The target is the YbaB/EbfC family DNA-binding protein from Mycobacteroides abscessus.

Target sequence: MTTPTTGQPAVSGPAARSAQEIFESLDDHGKNDFVDKELDDVYDGLDRLIKKLGALKVKVESEDGRMAVTVAYNGRTVELYMDDGLTTQRDHLSLEREANELAALAWKEIQRMRQEIENKAIEFMPPG

Starting binder sequence: SLELKEIIKTFEFHLDDPEEALESKEKTVEKMVMYKIKGYEKVEAKAKKVGPDTIVIEFTWKYLSPN

This is the structural model for those sequences.
């Protein structure tokens, strides 16, 4: 249902009171309790978002699967996998370059996933 | 008579982000807070980075109180 075109945030009448009217009717202690309760939902939503973002990890593998890099939400490389024979078969500079390239790809995907999660969180957080 | 009063509440969030990414999170937190409170005429919210891994959100509710 669409929001009302005039008046208070919800349909109101003599028998119904808006959240603002209820808030205004409370004494100072009641006003404080009202605010605490209204903000609990905001805090919980933000806490869930922050935890979901903080748990993001992306693993990117080389085409042959012999090297893989895992990057966390904060840009740290948290895992580097190399097949055992790889370090004897390839020059160290070449390995470092490929690891950095995989990490850059993982970071780019992290940034994309982060934006998607943040956009969804805003979309599903109804106004108070 | 009526007196203008304020209720101020603060929340603190700790993040595992590089510092430059923290500004982007600050704006996202601000958007979510502003979206939630837009139904309340007298509520303001500010999000501010206060350290390398910390965002503080301050809510201010203003109301008129009889004396």
């Amino acid at each position: 249902m669409t929001t009302p075109t005039t008046g208070q945030p919800a349909v109101s009448g003599p028998a119904a009171r808006s959240a603002q009217e209820i808030f205004e009717s409370l004494d100072d202690h009641g006003k404080n309790d009202f605010v605490d309760k209204e903000l609990d939902d905001v805090y919980d939503g933000l806490d869930r978002l922050i935890k979901k973002l903080g748990a993001l990890k992306v693993k990117v593998e080389s085409e042959d699967g012999r090297m893989a890099v895992t990057v966390a939400y904060n840009g740290r490389t948290v895992e580097l996998y190399m097949d055992d024979g790889l370090t004897t078969q390839r020059d160290h500079l070449s390995l470092e370059r490929e690891a950095n390239e995989l990490a850059a790809l993982a970071w780019k995907e992290i940034q994309r996933m982060r934006q998607e999660i943040e956009n969804k969180a805003i979309e599903f957080m109804p106004p108070g | 008579s009526l007196e203008l009063k304020e209720i101020i509440k603060t929340f603190e969030f700790h993040l595992d982000d590089p510092e430059e990414a923290l500004e982007s999170k600050e704006k996202t937190v601000e958007k979510m807070v502003m979206y939630k409170i837009k139904g309340y005429e007298k509520v303001e919210a500010k999000a501010k980075k206060v350290g390398p891994d910390t965002i503080v959100i301050e809510f201010t509710w203003k109301y008129l109180s009889p004396n």

All structures and outcomes described here come from computational predictions of the interface, and none from measurement.

## Candidate 1: p.Tyr40Leu

Binder Tyr40, in a loop, lies against target Ala19, Phe34, Glu38 and Gly128 and hydrogen-bonds to Glu38. With p.Tyr40Leu, predicted binding is essentially unchanged, and the starting design remains the running best. Leucine keeps only the Ala19 contact, which suggests that the ring and its hydrogen bond contribute little.

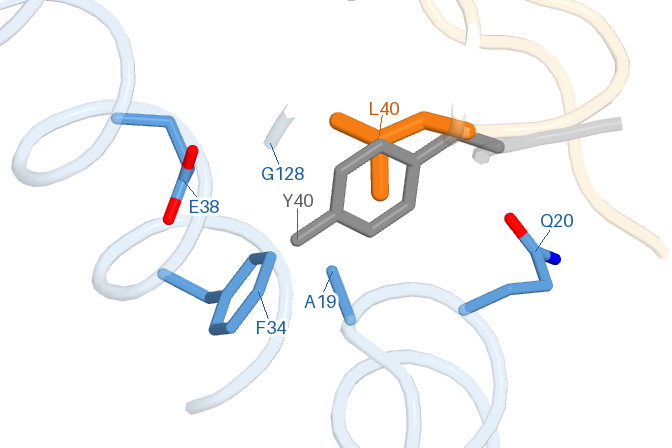
The p.Tyr40Leu site, with the old side chain in gray, the new one in orange, and target Ala19, Gln20, Phe34, Glu38 and Gly128 in blue. Here and below, any dashes link polar atoms that lie close in one sampled model; the description keeps to bonds found in a majority of the models.

## Candidate 2: p.Glu41His

The substitution p.Glu41His alters a residue in the binder's second strand that only grazes target Gln20. Predicted binding is about the same, so the glutamate stays. Histidine is equally marginal to the interface, probably too far out for the loss of charge to matter.

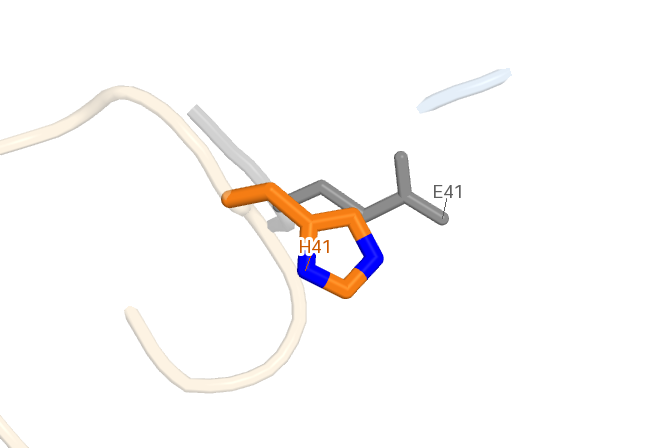
The p.Glu41His site, with no target residue near enough to be drawn.

## Candidate 3: p.Lys25Phe

In the binder's helix, p.Lys25Phe replaces a lysine resting on target Ile50, Leu53 and Tyr73. Predicted binding is greatly improved, and this candidate becomes the running best. Phenylalanine settles against target Leu49, Ile50 and Leu53, an aliphatic patch that likely suits a nonpolar ring better than a charged amine, which is costly to bury. Nearby, binder Ser24 switches its hydrogen bond from target Arg114 to Glu118.

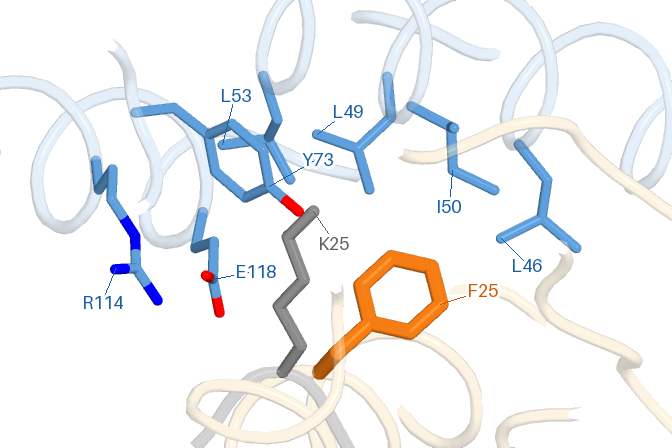
The p.Lys25Phe site among target residues including Leu46, Leu49, Ile50, Leu53 and Tyr73.

## Candidate 4: p.Thr28His

Binder Thr28, about a helical turn from Phe25, hydrogen-bonds to target Glu118. On introducing p.Thr28His, predicted binding is reduced, and threonine is retained. Histidine still bonds to Glu118 and also presses against it, but binder Phe25 loses target Leu49. The bulkier residue may disturb the hydrophobic packing next to it.

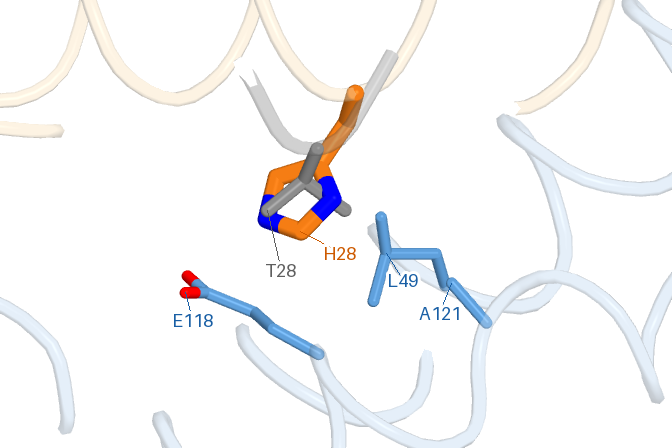
The p.Thr28His site with target Leu49, Glu118 and Ala121.

## Candidate 5: p.Lys36Tyr and p.Ile37Trp

This candidate combines p.Lys36Tyr and p.Ile37Trp where the binder's helix runs into a loop. Lys36 contacts target Val42 and forms a salt bridge with target Asp41, while Ile37 only brushes target Glu38 and Leu39. Predicted binding is reduced, and neither change is kept. The tyrosine meets target Met125 and Pro126, and the tryptophan covers target Leu39 and Val42. The added aromatic packing may not repay the lost salt bridge, though the two effects cannot be separated.

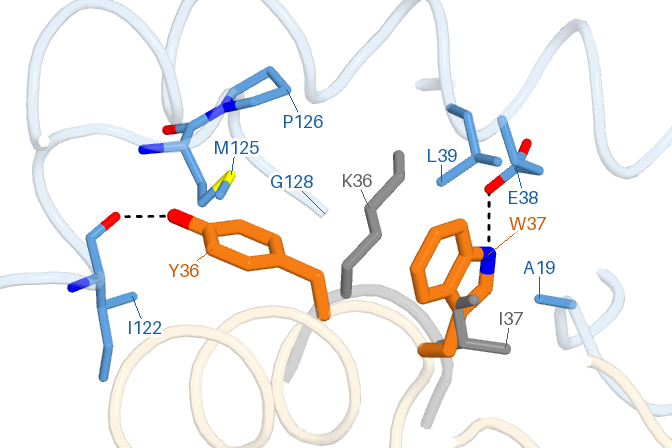
The p.Lys36Tyr and p.Ile37Trp sites with target residues including Glu38, Leu39, Met125 and Pro126.

## Candidate 6: p.Thr28Asn and p.Lys36Ala

In the binder's helix, p.Thr28Asn replaces a hydrogen-bond partner of target Glu118, and p.Lys36Ala replaces the lysine at target Asp41 and Val42. For this pair, predicted binding is greatly reduced, and the running best stands. Asparagine makes no lasting target contact, and alanine hardly reaches target Val42 and Met125. Losing two polar anchors together plausibly loosens the helix from the target.

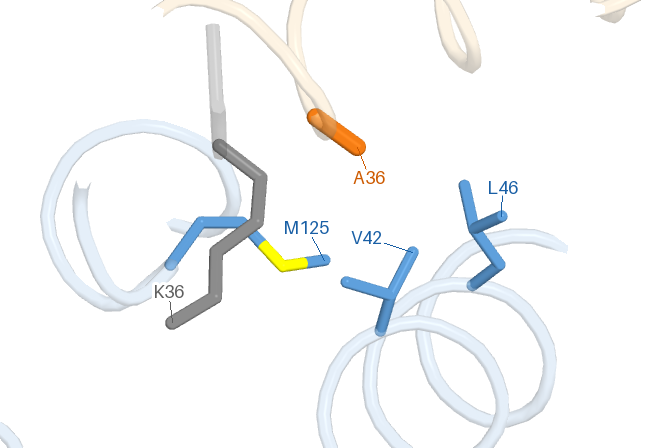
The p.Lys36Ala site with target Val42, Leu46 and Met125, with the previous binder superposed on the new pose.

## Candidate 7: p.Phe59Ile

On the binder's third strand, p.Phe59Ile exchanges a ring that touches target Leu39 and Val42 for a smaller, branched side chain. Predicted binding is improved, and the substitution is carried forward. Isoleucine keeps only Leu39, so the contacts do not explain the gain. One possibility is that a β-branched residue suits the strand better.

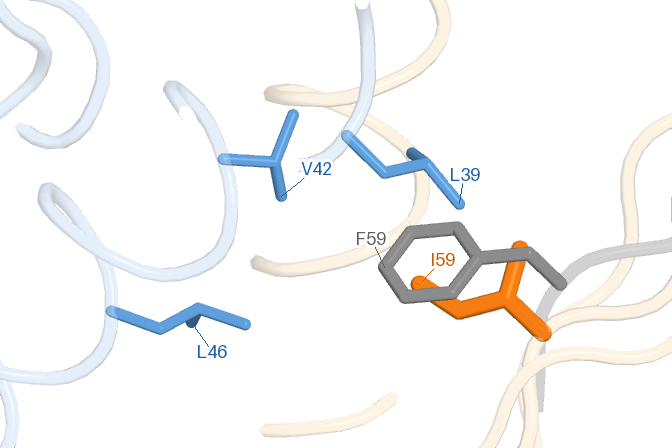
The p.Phe59Ile site with target Leu39, Val42 and Leu46.

## Candidate 8: p.Lys9Phe and p.Tyr35Gln

Here p.Lys9Phe in the binder's first strand accompanies p.Tyr35Gln in its helix. Lys9 hydrogen-bonds to target Asn32, forms a salt bridge with Asp36 and runs along Val35 and Leu39; binder Tyr35 rests on target Ile122 and Met125. Predicted binding is sharply reduced, and both are discarded. The binder can no longer be placed reliably, so no new contacts can be described. Phenylalanine cannot reproduce the lysine's polar bonds and glutamine offers less nonpolar surface than tyrosine, so either could contribute.

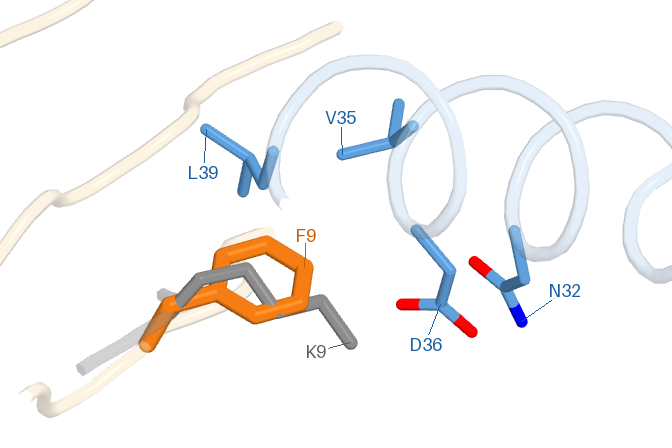
The p.Lys9Phe site with target Asn32, Val35, Asp36 and Leu39.

## Candidate 9: p.Phe11Leu and p.Met32Thr

Two binder side chains shrink in p.Phe11Leu and p.Met32Thr. Phe11, on the first strand, contacts target Leu39, Tyr43 and Leu46, while Met32, in the helix, spans target Gly45, Leu46, Ala121 and Met125. Predicted binding is reduced, leaving the running best as it is. Leucine no longer reaches Leu46, and threonine keeps only Leu46 and Met125. Together they probably fill this hydrophobic surface less completely.

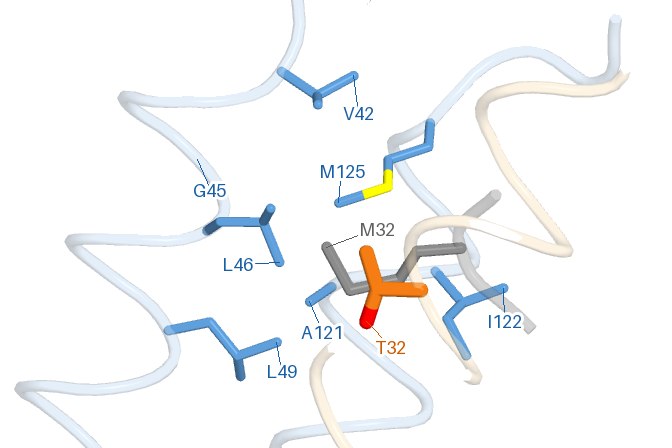
The p.Met32Thr site with target residues including Gly45, Leu46, Ala121 and Met125.

## Candidate 10: p.Tyr40Leu

The substitution p.Tyr40Leu recurs in a binder whose Tyr40 now lies against target Gln20 and Phe23. Predicted binding is effectively unchanged, and the tyrosine stays. Leucine preserves the Phe23 contact, and the one with Gln20 appears dispensable.

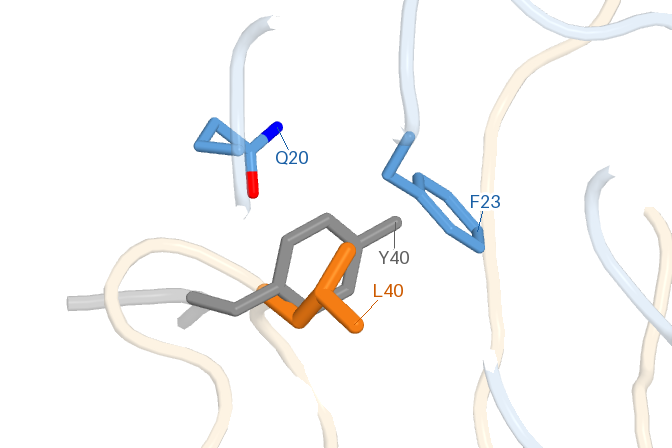
The p.Tyr40Leu site with target Gln20 and Phe23.

## Candidate 11: p.Asp17Glu and p.Ile59Tyr

This candidate carries p.Asp17Glu and p.Ile59Tyr. Binder loop residue Asp17 makes backbone hydrogen bonds to target Tyr73 and Asn74 and a salt bridge with Arg76, and binder Ile59 touches target Leu39. With both changes, predicted binding is reduced, and neither is adopted. The longer glutamate pairs with target Arg114 instead, close to the like-charged Glu118, while tyrosine contacts target Val35 and Leu39. Charge repulsion, the return of an aromatic ring at position 59, or both may be responsible.

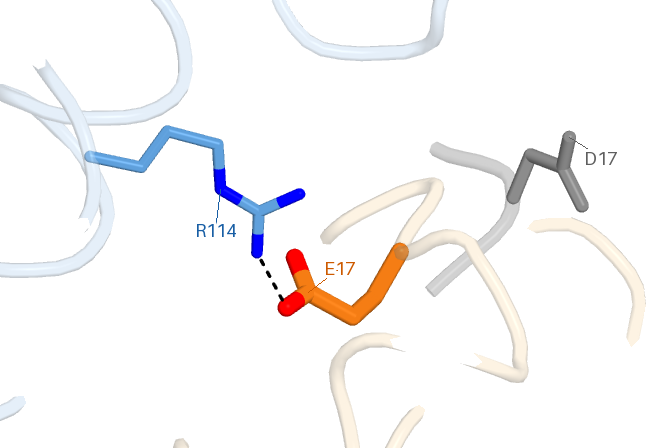
The p.Asp17Glu site with target Arg114, with the previous binder superposed on the new pose.

## Candidate 12: p.Tyr40Val

In p.Tyr40Val, a short side chain replaces the binder loop tyrosine that meets target Gln20 and Phe23. Predicted binding stays about level, and the running best is retained. Valine has no persistent target contact, which suggests that this position carries little of the interface.

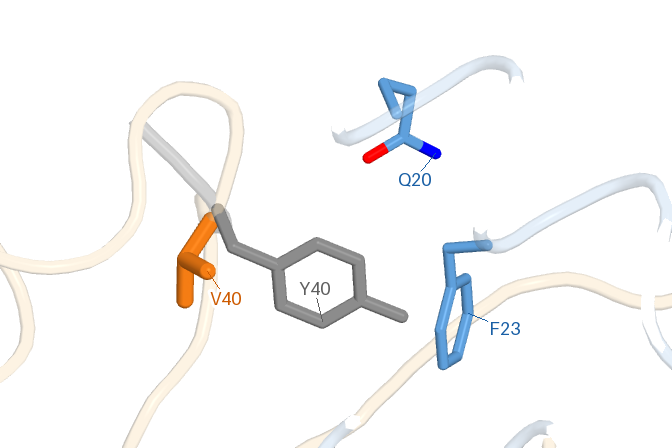
The p.Tyr40Val site with target Gln20 and Phe23.

## Candidate 13: p.Ser24Arg and p.Met32Phe

The binder's helix receives p.Ser24Arg and p.Met32Phe. Ser24 hydrogen-bonds to target Glu118, and Met32 sits among target Gly45, Leu46, Ala121 and Met125. Predicted binding is greatly reduced, and the pair is dropped. Arginine bonds to target Gln115 instead, phenylalanine loses Met125, and binder Leu15 parts from target Ile50. The two larger side chains may seat the helix less well, though neither is tested alone.

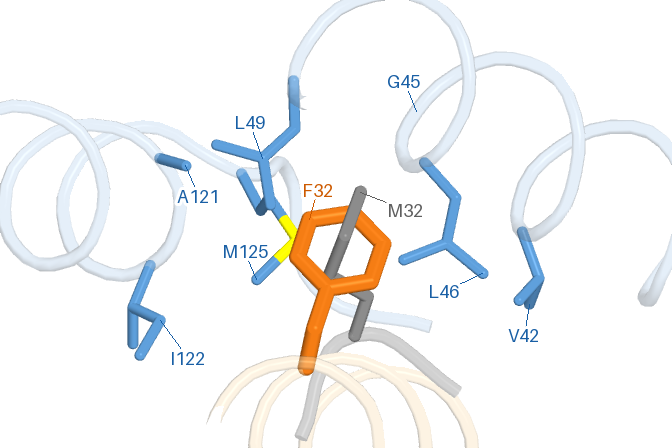
The p.Met32Phe site with target residues including Gly45, Leu46, Ala121 and Met125.

## Candidate 14: p.Phe13Val and p.Trp61Met

The substitutions p.Phe13Val and p.Trp61Met replace aromatics on the binder's first and third strands. Phe13 contacts target Tyr43, Leu46, Asp47 and Ile50, and Trp61 contacts target Phe23 and Val35. Predicted binding is improved, and both enter the running best. Valine keeps Leu46 and Ile50, methionine lies on target Val35 and Leu39, and binder Ile37 now reaches Val35 too. Slimmer nonpolar residues may let the sheet fit the target better, but the gain belongs to the pair.

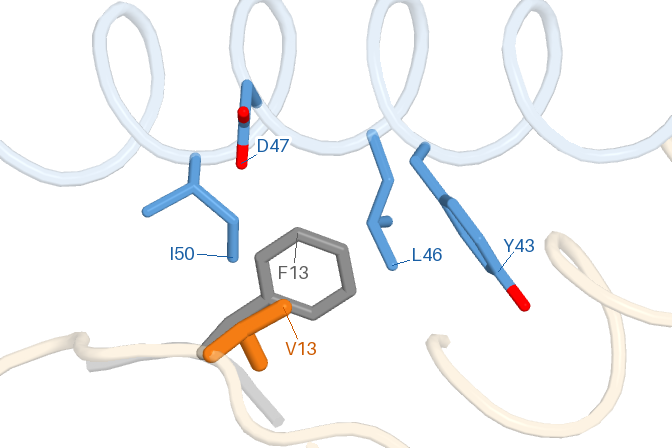
The p.Phe13Val site with target Tyr43, Leu46, Asp47 and Ile50.

## Candidate 15: p.Lys31Tyr and p.Met32Phe

Adjacent residues of the binder's helix change in p.Lys31Tyr and p.Met32Phe. Lys31 leans on target Ile122, and Met32 contacts target Val42, Gly45, Ala121, Ile122 and Met125. Predicted binding is strongly reduced, so neither is kept. The binder shifts on the target, and neither ring holds a stable contact. As in candidate 13, a rigid ring may fit poorly where flexible methionine lies, although a second substitution again clouds the attribution.

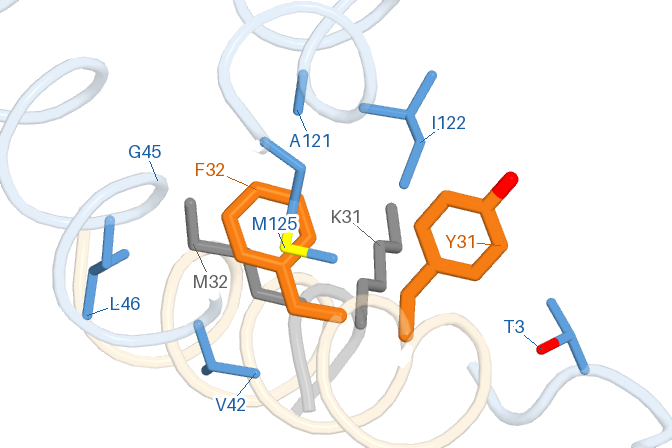
The p.Lys31Tyr and p.Met32Phe sites with target residues including Val42, Gly45, Ala121, Ile122 and Met125.

## Candidate 16: p.Asp17Leu and p.Tyr40Leu

Two binder loops change with p.Asp17Leu and p.Tyr40Leu. Asp17 hydrogen-bonds to target Tyr73 and Asn74 and pairs with Arg76, while Tyr40 touches target Phe23. Predicted binding is improved, making this the running best. Leu40 keeps the Phe23 contact, and Leu17 only skims target Tyr73 and Arg114, but binder Asp16 now rests on target Tyr73 and hydrogen-bonds to Asn74. Since p.Tyr40Leu alone is neutral in earlier backgrounds, the likelier cause is a loop rearrangement around position 17.

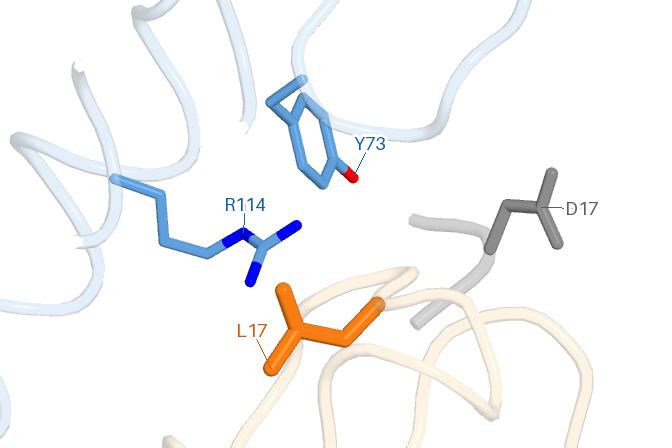
The p.Asp17Leu site with target Tyr73 and Arg114, with the previous binder superposed on the new pose.

## What the predictions favor

Candidate 16 ranks best overall, with predicted binding greatly improved over the start. It carries p.Phe13Val, p.Asp17Leu, p.Lys25Phe, p.Tyr40Leu, p.Phe59Ile and p.Trp61Met, and its interface is modelled with confidence.

Final binder sequence: SLELKEIIKTFEVHLDLPEEALESFEKTVEKMVMYKIKGLEKVEAKAKKVGPDTIVIEITMKYLSPN

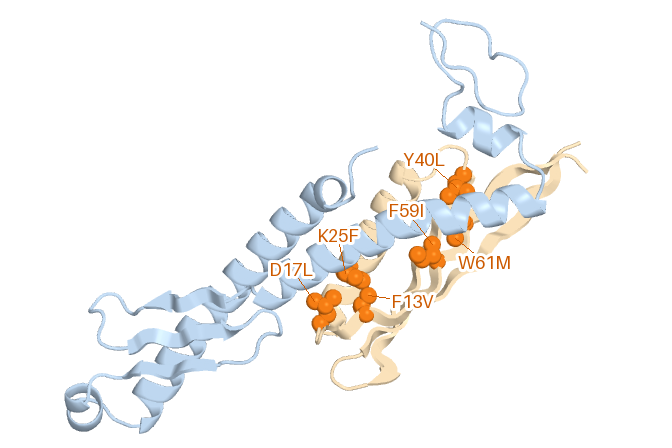
The final complex, with the target in pale blue, the binder in pale orange and side chains that differ from the start as orange spheres.

The predictions favor a hydrophobic center with side chains sized to their sites. The clearest preference is for phenylalanine over lysine at binder position 25, against target Leu49, Ile50 and Leu53. Flexible binder Met32 bridges two target helices, and every candidate that replaces it ranks lower, always alongside another substitution. On the binder's sheet, Ile7, Phe11 and Leu15 supply nonpolar packing, while Ile59 and the pair Val13 and Met61 are preferred to the original aromatics.

Around this center, the favored design keeps complementary polar groups. Binder Lys5 and Lys9 pair with target Asp28 and Asp36, respectively, and binder Lys36 with target Glu38 and Asp41. Small hydroxyl-bearing residues at binder positions 24 and 28 face target Glu118, and binder Asp16 engages target Tyr73 and Asn74. Binder positions 40 and 41 tolerate the single substitutions tried.

The predictions disfavor histidine at binder position 28. On the weaker evidence of paired substitutions, they also argue against removing binder Lys9 or Lys36, placing an acid near target Glu118, and adding bulk at binder positions 24, 31 and 32.